# Fitting a helical minibinder to the sigma factor CarQ

How do you grip a protein surface where greasy side chains sit among charges of both signs? Nonpolar groups gain from being covered, whereas charged groups resist giving up water unless a partner awaits them. That was the problem posed by this helical site on the RNA polymerase sigma factor CarQ, from Calycomorphotria hydatis.

Here is the target: METLNDGGRQRQQEFLVLFDESKEELRSYVGALVLNVVDADDVFQELCLTLWKKFGDFEQGTSFVAWARVIAFNAARVYWRKKASKSVAEQIPKALQALNRAYQGQSEFLELRRRLLDECIANLSKQERGFVTKIYQSGESVAQLARKAGTSEGTLYSRLSRIRQRLKKCIGRRTDG

And here is the starting binder, with 63 residues and two helices: MEEERLKREFSRVLREAARRVVELKNSGSPGADEQILALMKKYAVILDELHEEIERAREERRQ

Every structure and verdict you will meet came from computation, with no affinity ever measured. Each mutant was built on the best design so far, the baseline, and compared with it.

## p.Arg8Ala

Predicted affinity for the target after p.Arg8Ala improved. Arg8, on the binder's first helix, had rested against target Gln45 without forming a salt bridge. Alanine hardly reached that glutamine, and binder His51 lost its contact with target Lys53. Lost contacts cannot readily explain a gain, though the long, flexible arginine may have cost more to hold in place than it returned. This mutant became the baseline.

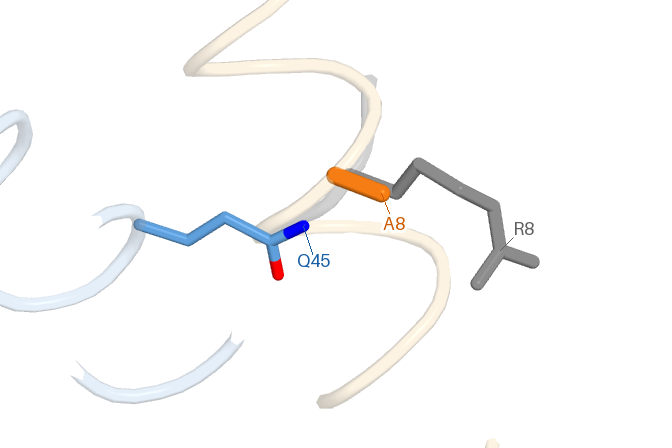
Position 8 in p.Arg8Ala beside target Gln45, the old binder overlaid on the new pose, with the old side chain gray, the new one orange and target residues blue. Here and below, any dashes link polar atoms that lie close in one sampled model; the text follows the consensus of the predictions, so the two can differ.

## p.Ala18Phe/p.Lys41Tyr

As a result of p.Ala18Phe/p.Lys41Tyr, much of the predicted affinity was lost. Ala18, on the first helix, had nestled against target Leu16 and Asp20, while Lys41, on the second, only grazed target Arg9. The mutant could not be placed reliably. Crowding at position 18 was plausible, but this pair could not separate the two changes, and the baseline stood.

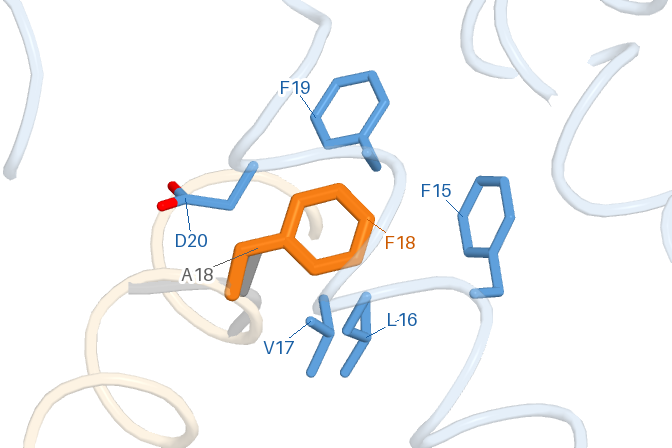
The p.Ala18Phe change, overlaid on the earlier pose, near target Leu16, Phe19 and Asp20.

## p.Lys7Arg

For p.Lys7Arg, the computed binding was essentially unaltered. Lys7, on the first helix, had formed salt bridges with target Asp42 and Glu46. Arginine kept both and added a hydrogen bond to the Asp42 backbone. Either positive side chain apparently satisfied this acidic pair, and lysine stayed.

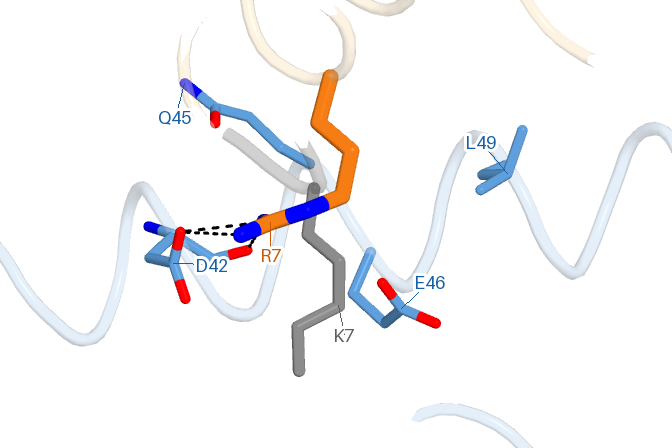
The p.Lys7Arg change with target Asp42 and Glu46.

## p.Arg58Lys

The reverse swap, p.Arg58Lys, left predicted affinity below the baseline's. Arg58, late in the second helix, had paired with target Glu46, and lysine did too, so the contacts alone did not explain the drop. Perhaps arginine's longer reach and broad guanidinium group made the better bridge. We kept it.

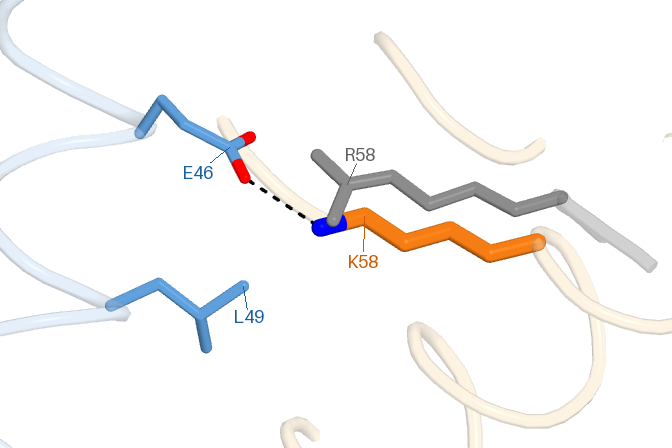
The p.Arg58Lys change with target Glu46 and Leu49.

## p.Ala44Leu

The p.Ala44Leu change had no appreciable effect on predicted binding. Ala44, on the second helix, had touched target Trp52, and leucine reached target Gln12 as well. Binder His51 and Glu55 picked up contacts with target Lys53, but binder Asp48 lost its hydrogen bond to Trp52 and binder Phe10 left target Cys48. Gains and losses seemed to cancel, and alanine remained.

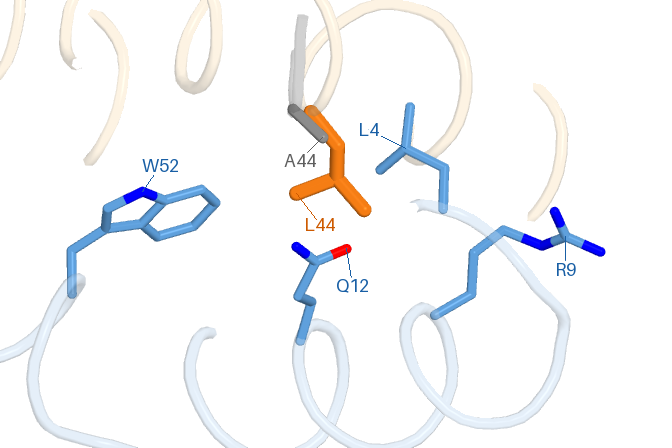
The p.Ala44Leu change with target Gln12 and Trp52.

## p.Ala8Ser/p.Leu14Phe

Engineered into the baseline, p.Ala8Ser/p.Leu14Phe loosened modelled binding. Serine, like alanine, just brushed target Gln45. Leu14, in the middle of the first helix, had sat among target Phe15, Phe19, Cys48 and Trp52. Phenylalanine kept these and added target Leu16, while binder Ala17 lost its hold on that same leucine. The ring may have wedged the surfaces apart, although serine, a poorer helix former, could have contributed. Neither was retained.

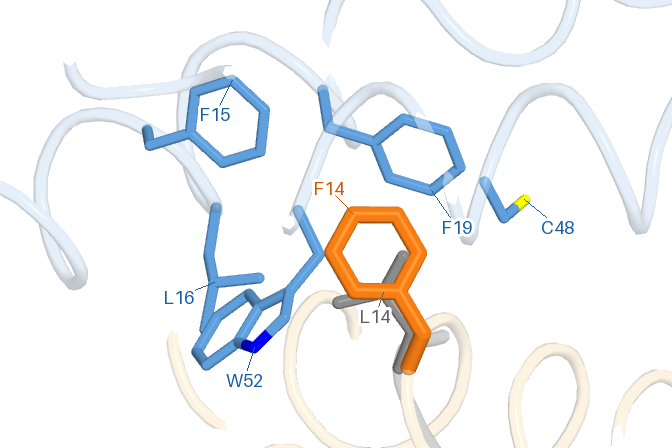
The p.Leu14Phe change among target Phe15, Leu16, Phe19, Cys48 and Trp52.

## p.Lys25Asn

Predicted affinity after p.Lys25Asn fell sharply, and no dependable pose emerged. Lys25, near the end of the first helix, had lain against target Val17. Remember that lysine carries a hydrocarbon stem beneath its charge. Short, polar asparagine probably could not replace that stem, and it also favors helices less. Lysine stayed.

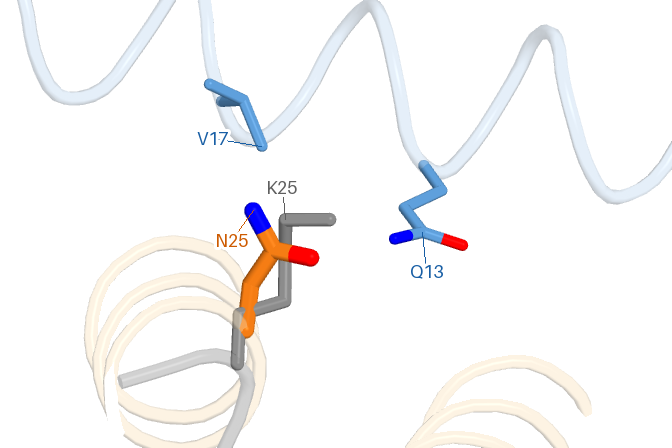
The p.Lys25Asn change with target Gln13 and Val17.

## p.Ala18Met/p.His51Asp

With p.Ala18Met/p.His51Asp, predicted affinity was largely lost, along with any trustworthy pose. Binder Ala18 had fitted against target Leu16 and Asp20, and His51, on the second helix, against target Leu49. Methionine may have been too large, or aspartate too polar beside a leucine, and we could not tell which. The baseline was unchanged.

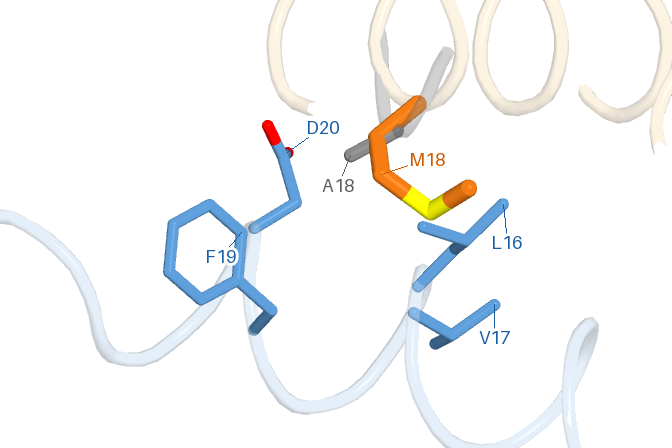
The p.Ala18Met change, overlaid on the earlier pose, near target Leu16, Phe19 and Asp20.

## p.Arg15Leu

For p.Arg15Leu, the computed binding was tighter. In the starting design, Arg15 on the first helix had leaned on target Phe19 with its charge close to target Arg27. Leucine kept the Phe19 contact and also met target Lys23. It likely offered the aromatic ring a nonpolar partner without bringing positive charge into a basic neighborhood. This mutant became the baseline.

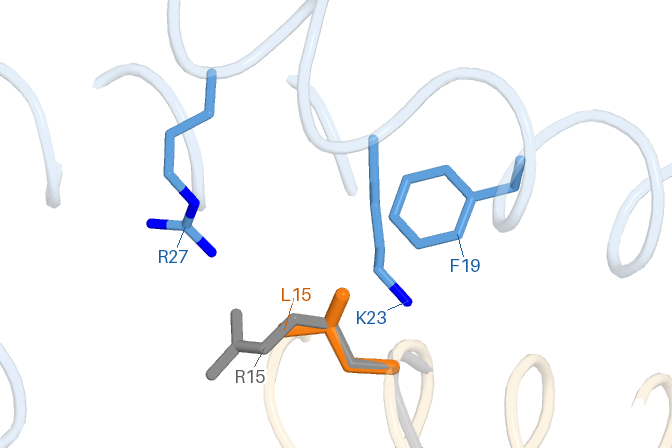
The p.Arg15Leu change with target Phe19, Lys23 and Arg27, the old binder overlaid on the new pose.

## p.Glu4Asp

The p.Glu4Asp mutant retained about the baseline's predicted affinity. Glu4, early in the first helix, had scarcely touched target Gln45, and aspartate instead lay near the like charge of target Asp42. At this fringe of the interface, water presumably softened the repulsion. Glutamate was kept.

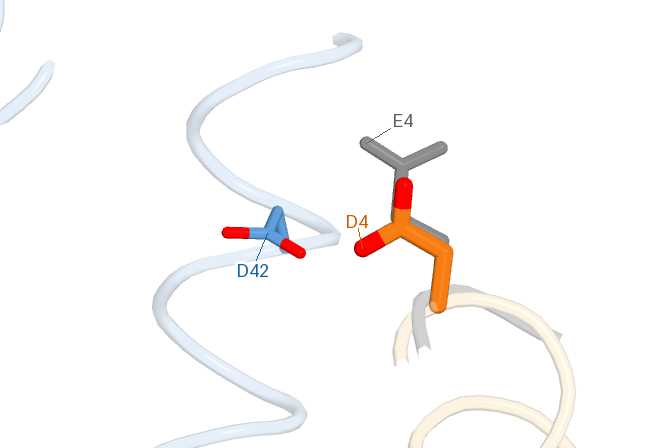
The p.Glu4Asp change beside target Asp42.

## p.Lys7Tyr

The p.Lys7Tyr change greatly weakened predicted binding. Tyrosine lay against target Gln45, Glu46 and Leu49, but gave up lysine's salt bridges to target Asp42 and Glu46. The bridge from binder Arg58 to Glu46 went too, as did the hydrogen bond from binder Asp48 to target Trp52. A new bridge between binder Glu55 and target Lys53 did not make up for this. Since arginine had been tolerated, positive charge seemed to be what position 7 required, and lysine remained.

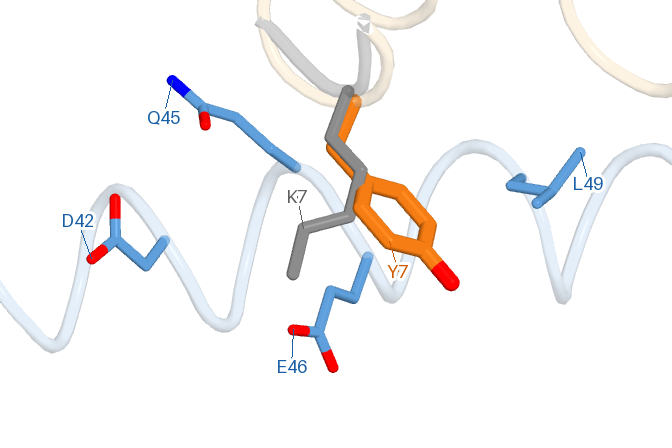
The p.Lys7Tyr change with target Asp42, Gln45, Glu46 and Leu49.

## p.Ser11Glu/p.His51Ala

Introduced into the baseline, p.Ser11Glu/p.His51Ala tightened modelled binding. Ser11, on the first helix, had touched target Gln45 and Cys48. Glutamate formed a salt bridge with target Arg27, hydrogen-bonded to Gln45 and rested against target Phe44. On the second helix, His51 had contacted target Leu49 and Lys53, whereas alanine only skimmed Leu49. Binder Val21 also settled onto target Leu16. The new salt bridge is a tempting explanation, but neither change was tested alone. Both entered the baseline.

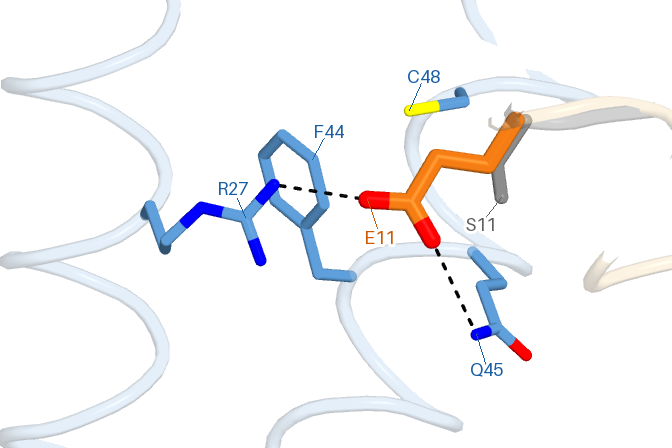
The p.Ser11Glu change with target Arg27, Phe44, Gln45 and Cys48.

## p.Leu47Tyr

Predicted affinity after p.Leu47Tyr was much reduced, with no convincing placement of the binder. Leu47, on the second helix, had pressed against target Trp52. You might expect one aromatic ring to welcome another, but a rigid ring with a hydroxyl tip may not have fitted the space leucine filled. Leucine stayed.

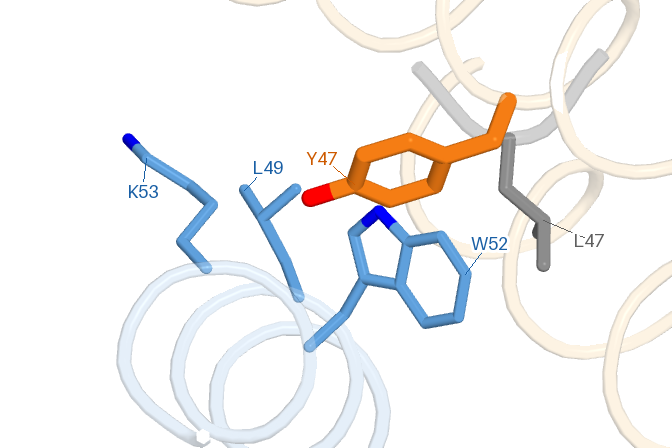
The p.Leu47Tyr change, overlaid on the earlier pose, near target Leu49, Trp52 and Lys53.

## p.Ile36Tyr

As a result of p.Ile36Tyr, a great deal of predicted affinity was lost. Both side chains, early in the second helix, touched target Gln13. In the mutant, however, binder Lys25 left target Val17, binder Ala18 met target Asp20, and binder Lys41 approached the like charge of target Arg9. The bulkier ring may have shifted this end of the binder, and isoleucine was retained.

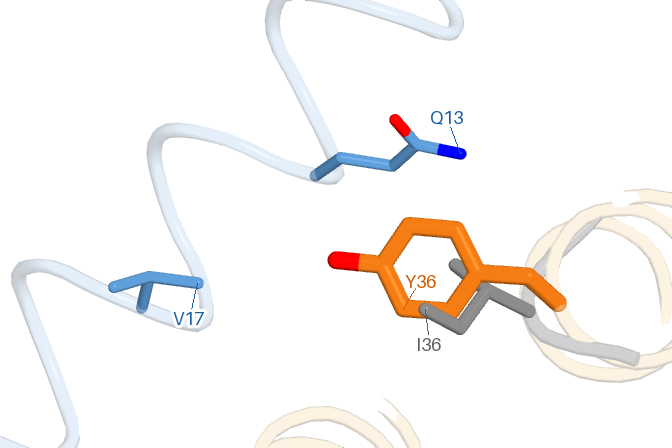
The p.Ile36Tyr change with target Gln13 and Val17.

## p.Phe10Tyr/p.Val21Ala

For p.Phe10Tyr/p.Val21Ala, the computed binding was far weaker and the pose uncertain. On the first helix, Phe10 had covered target Cys48, Leu49 and Trp52, and Val21 had met target Leu16. Burying a hydroxyl could have hurt, as could removing two methyl groups. With the causes entangled, the baseline stood.

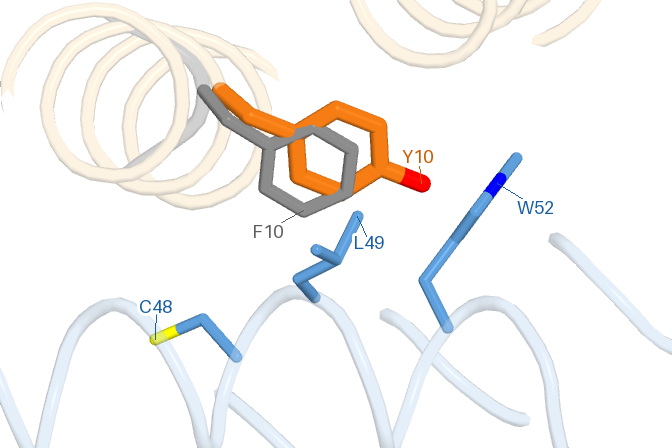
The p.Phe10Tyr change, overlaid on the earlier pose, near target Cys48, Leu49 and Trp52.

## p.Val21Arg

The p.Val21Arg mutant showed diminished predicted affinity relative to the baseline. Valine had touched target Leu16, but arginine lay on target Val17 instead. Binder Val22 lost target Val17 and Asp20, and binder Leu15 lost target Phe19. The long, charged side chain seemed to unsettle its neighbors' packing, so valine remained.

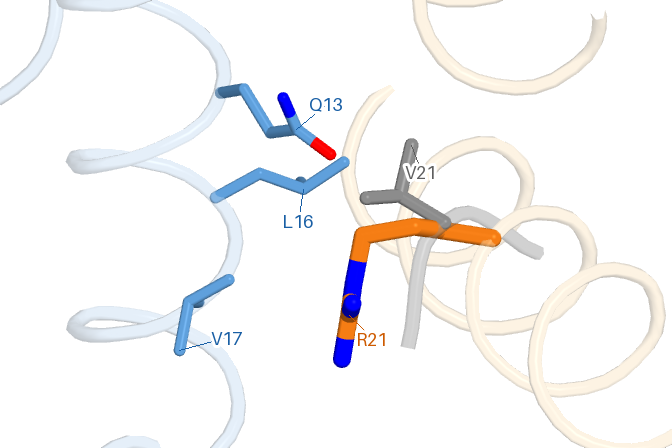
The p.Val21Arg change with target Gln13, Leu16 and Val17.

## p.Ala18Phe

On its own, p.Ala18Phe severely weakened predicted binding. Binder Ala18 had sat against target Leu16, and with phenylalanine there the model found no reliable pose. So this change sufficed, at least on the current baseline, without p.Lys41Tyr. Together with the methionine-containing mutant, it suggested that the helices approached too closely here for a large side chain. Alanine stayed.

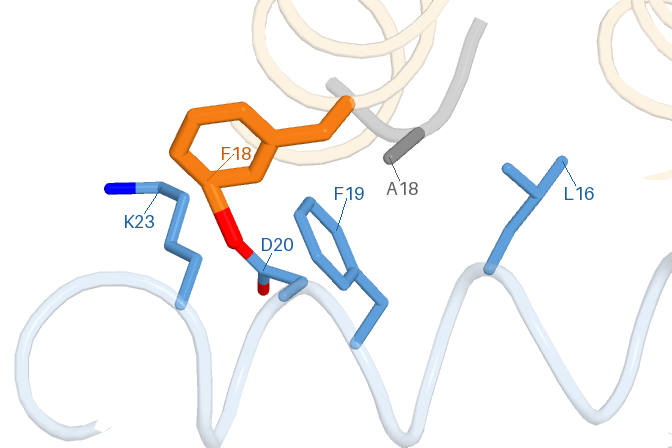
The p.Ala18Phe change, overlaid on the baseline's pose, near target Leu16, Phe19, Asp20 and Lys23.

## p.Leu14Ala

Built into the baseline, p.Leu14Ala loosened modelled binding. Binder Leu14 had packed among target Phe15, Phe19 and Cys48. Alanine made only glancing contact with target Leu16 and Phe19, and binder Val21 slipped off Leu16. The pocket was probably left underfilled. As the mutant carrying phenylalanine had also fared worse, leucine looked about the size to suit it, and was kept.

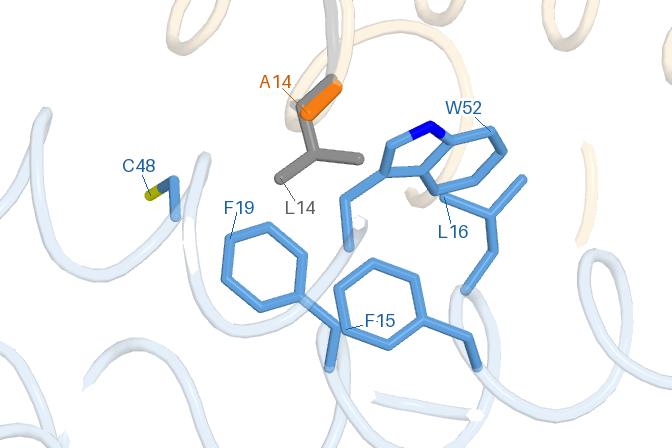
The p.Leu14Ala change among target Phe15, Leu16, Phe19, Cys48 and Trp52.

## p.Arg12Lys/p.Ala44Ser

Predicted affinity after p.Arg12Lys/p.Ala44Ser was practically unchanged. Neither side chain at binder position 12 held a lasting target contact. At position 44, serine traded alanine's contact with target Trp52 for a hydrogen bond to target Gln12, and binder Lys41 came to rest on target Arg9. As with leucine earlier, position 44 appeared forgiving. The baseline stood.

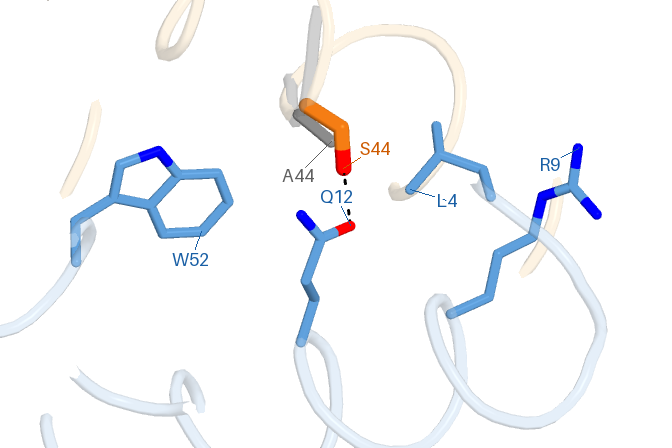
The p.Ala44Ser change with target Arg9, Gln12 and Trp52.

## The design carrying p.Arg8Ala/p.Ser11Glu/p.Arg15Leu/p.His51Ala

The best design overall combined these four changes. It was predicted to bind far better than the starting binder, with a confidently modelled interface.

Here is its sequence: MEEERLKAEFERVLLEAARRVVELKNSGSPGADEQILALMKKYAVILDELAEEIERAREERRQ

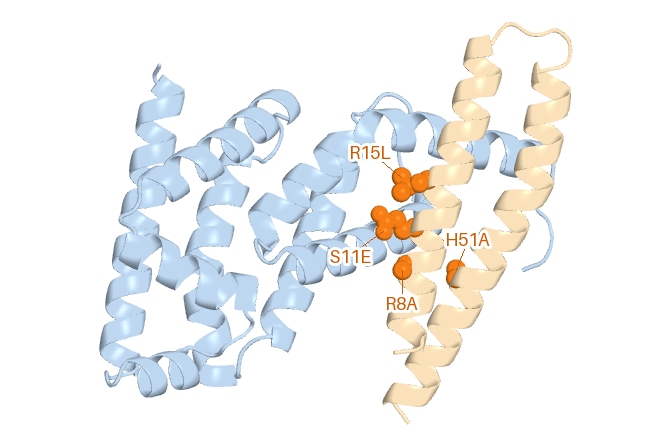
The whole final complex, with the target pale blue, the binder pale orange and the side chains that differ from the start as orange spheres.

## What the predictions favored at this site

So what did CarQ want? First, the predictions favored a closely fitted nonpolar core. Binder Phe10 and Leu47 met target Trp52, binder Leu14 filled the space by target Phe15, Phe19 and Cys48, and binder Leu15 covered Phe19. Along target Leu16 and Val17, they favored a tiny Ala18, a compact Val21 and the long stem of Lys25 on the binder, with its Ile36 nearby against target Gln13.

Second, they favored complementary charges around that core: lysine or arginine at binder position 7 for target Asp42 and Glu46, and arginine at 58 for Glu46. Binder Glu11 paired with target Arg27, though its benefit was seen only together with Ala51. Alanine was preferred to arginine at binder position 8, while positions 4, 12 and 44 tolerated the changes tried.

Finally, the predictions argued against aromatic bulk at binder positions 7, 18, 36 and 47, against shrinking 14 or putting asparagine at 25, and against arginine at 15 or 21. The designs they favored had side chains sized to the available space and charges facing their opposites.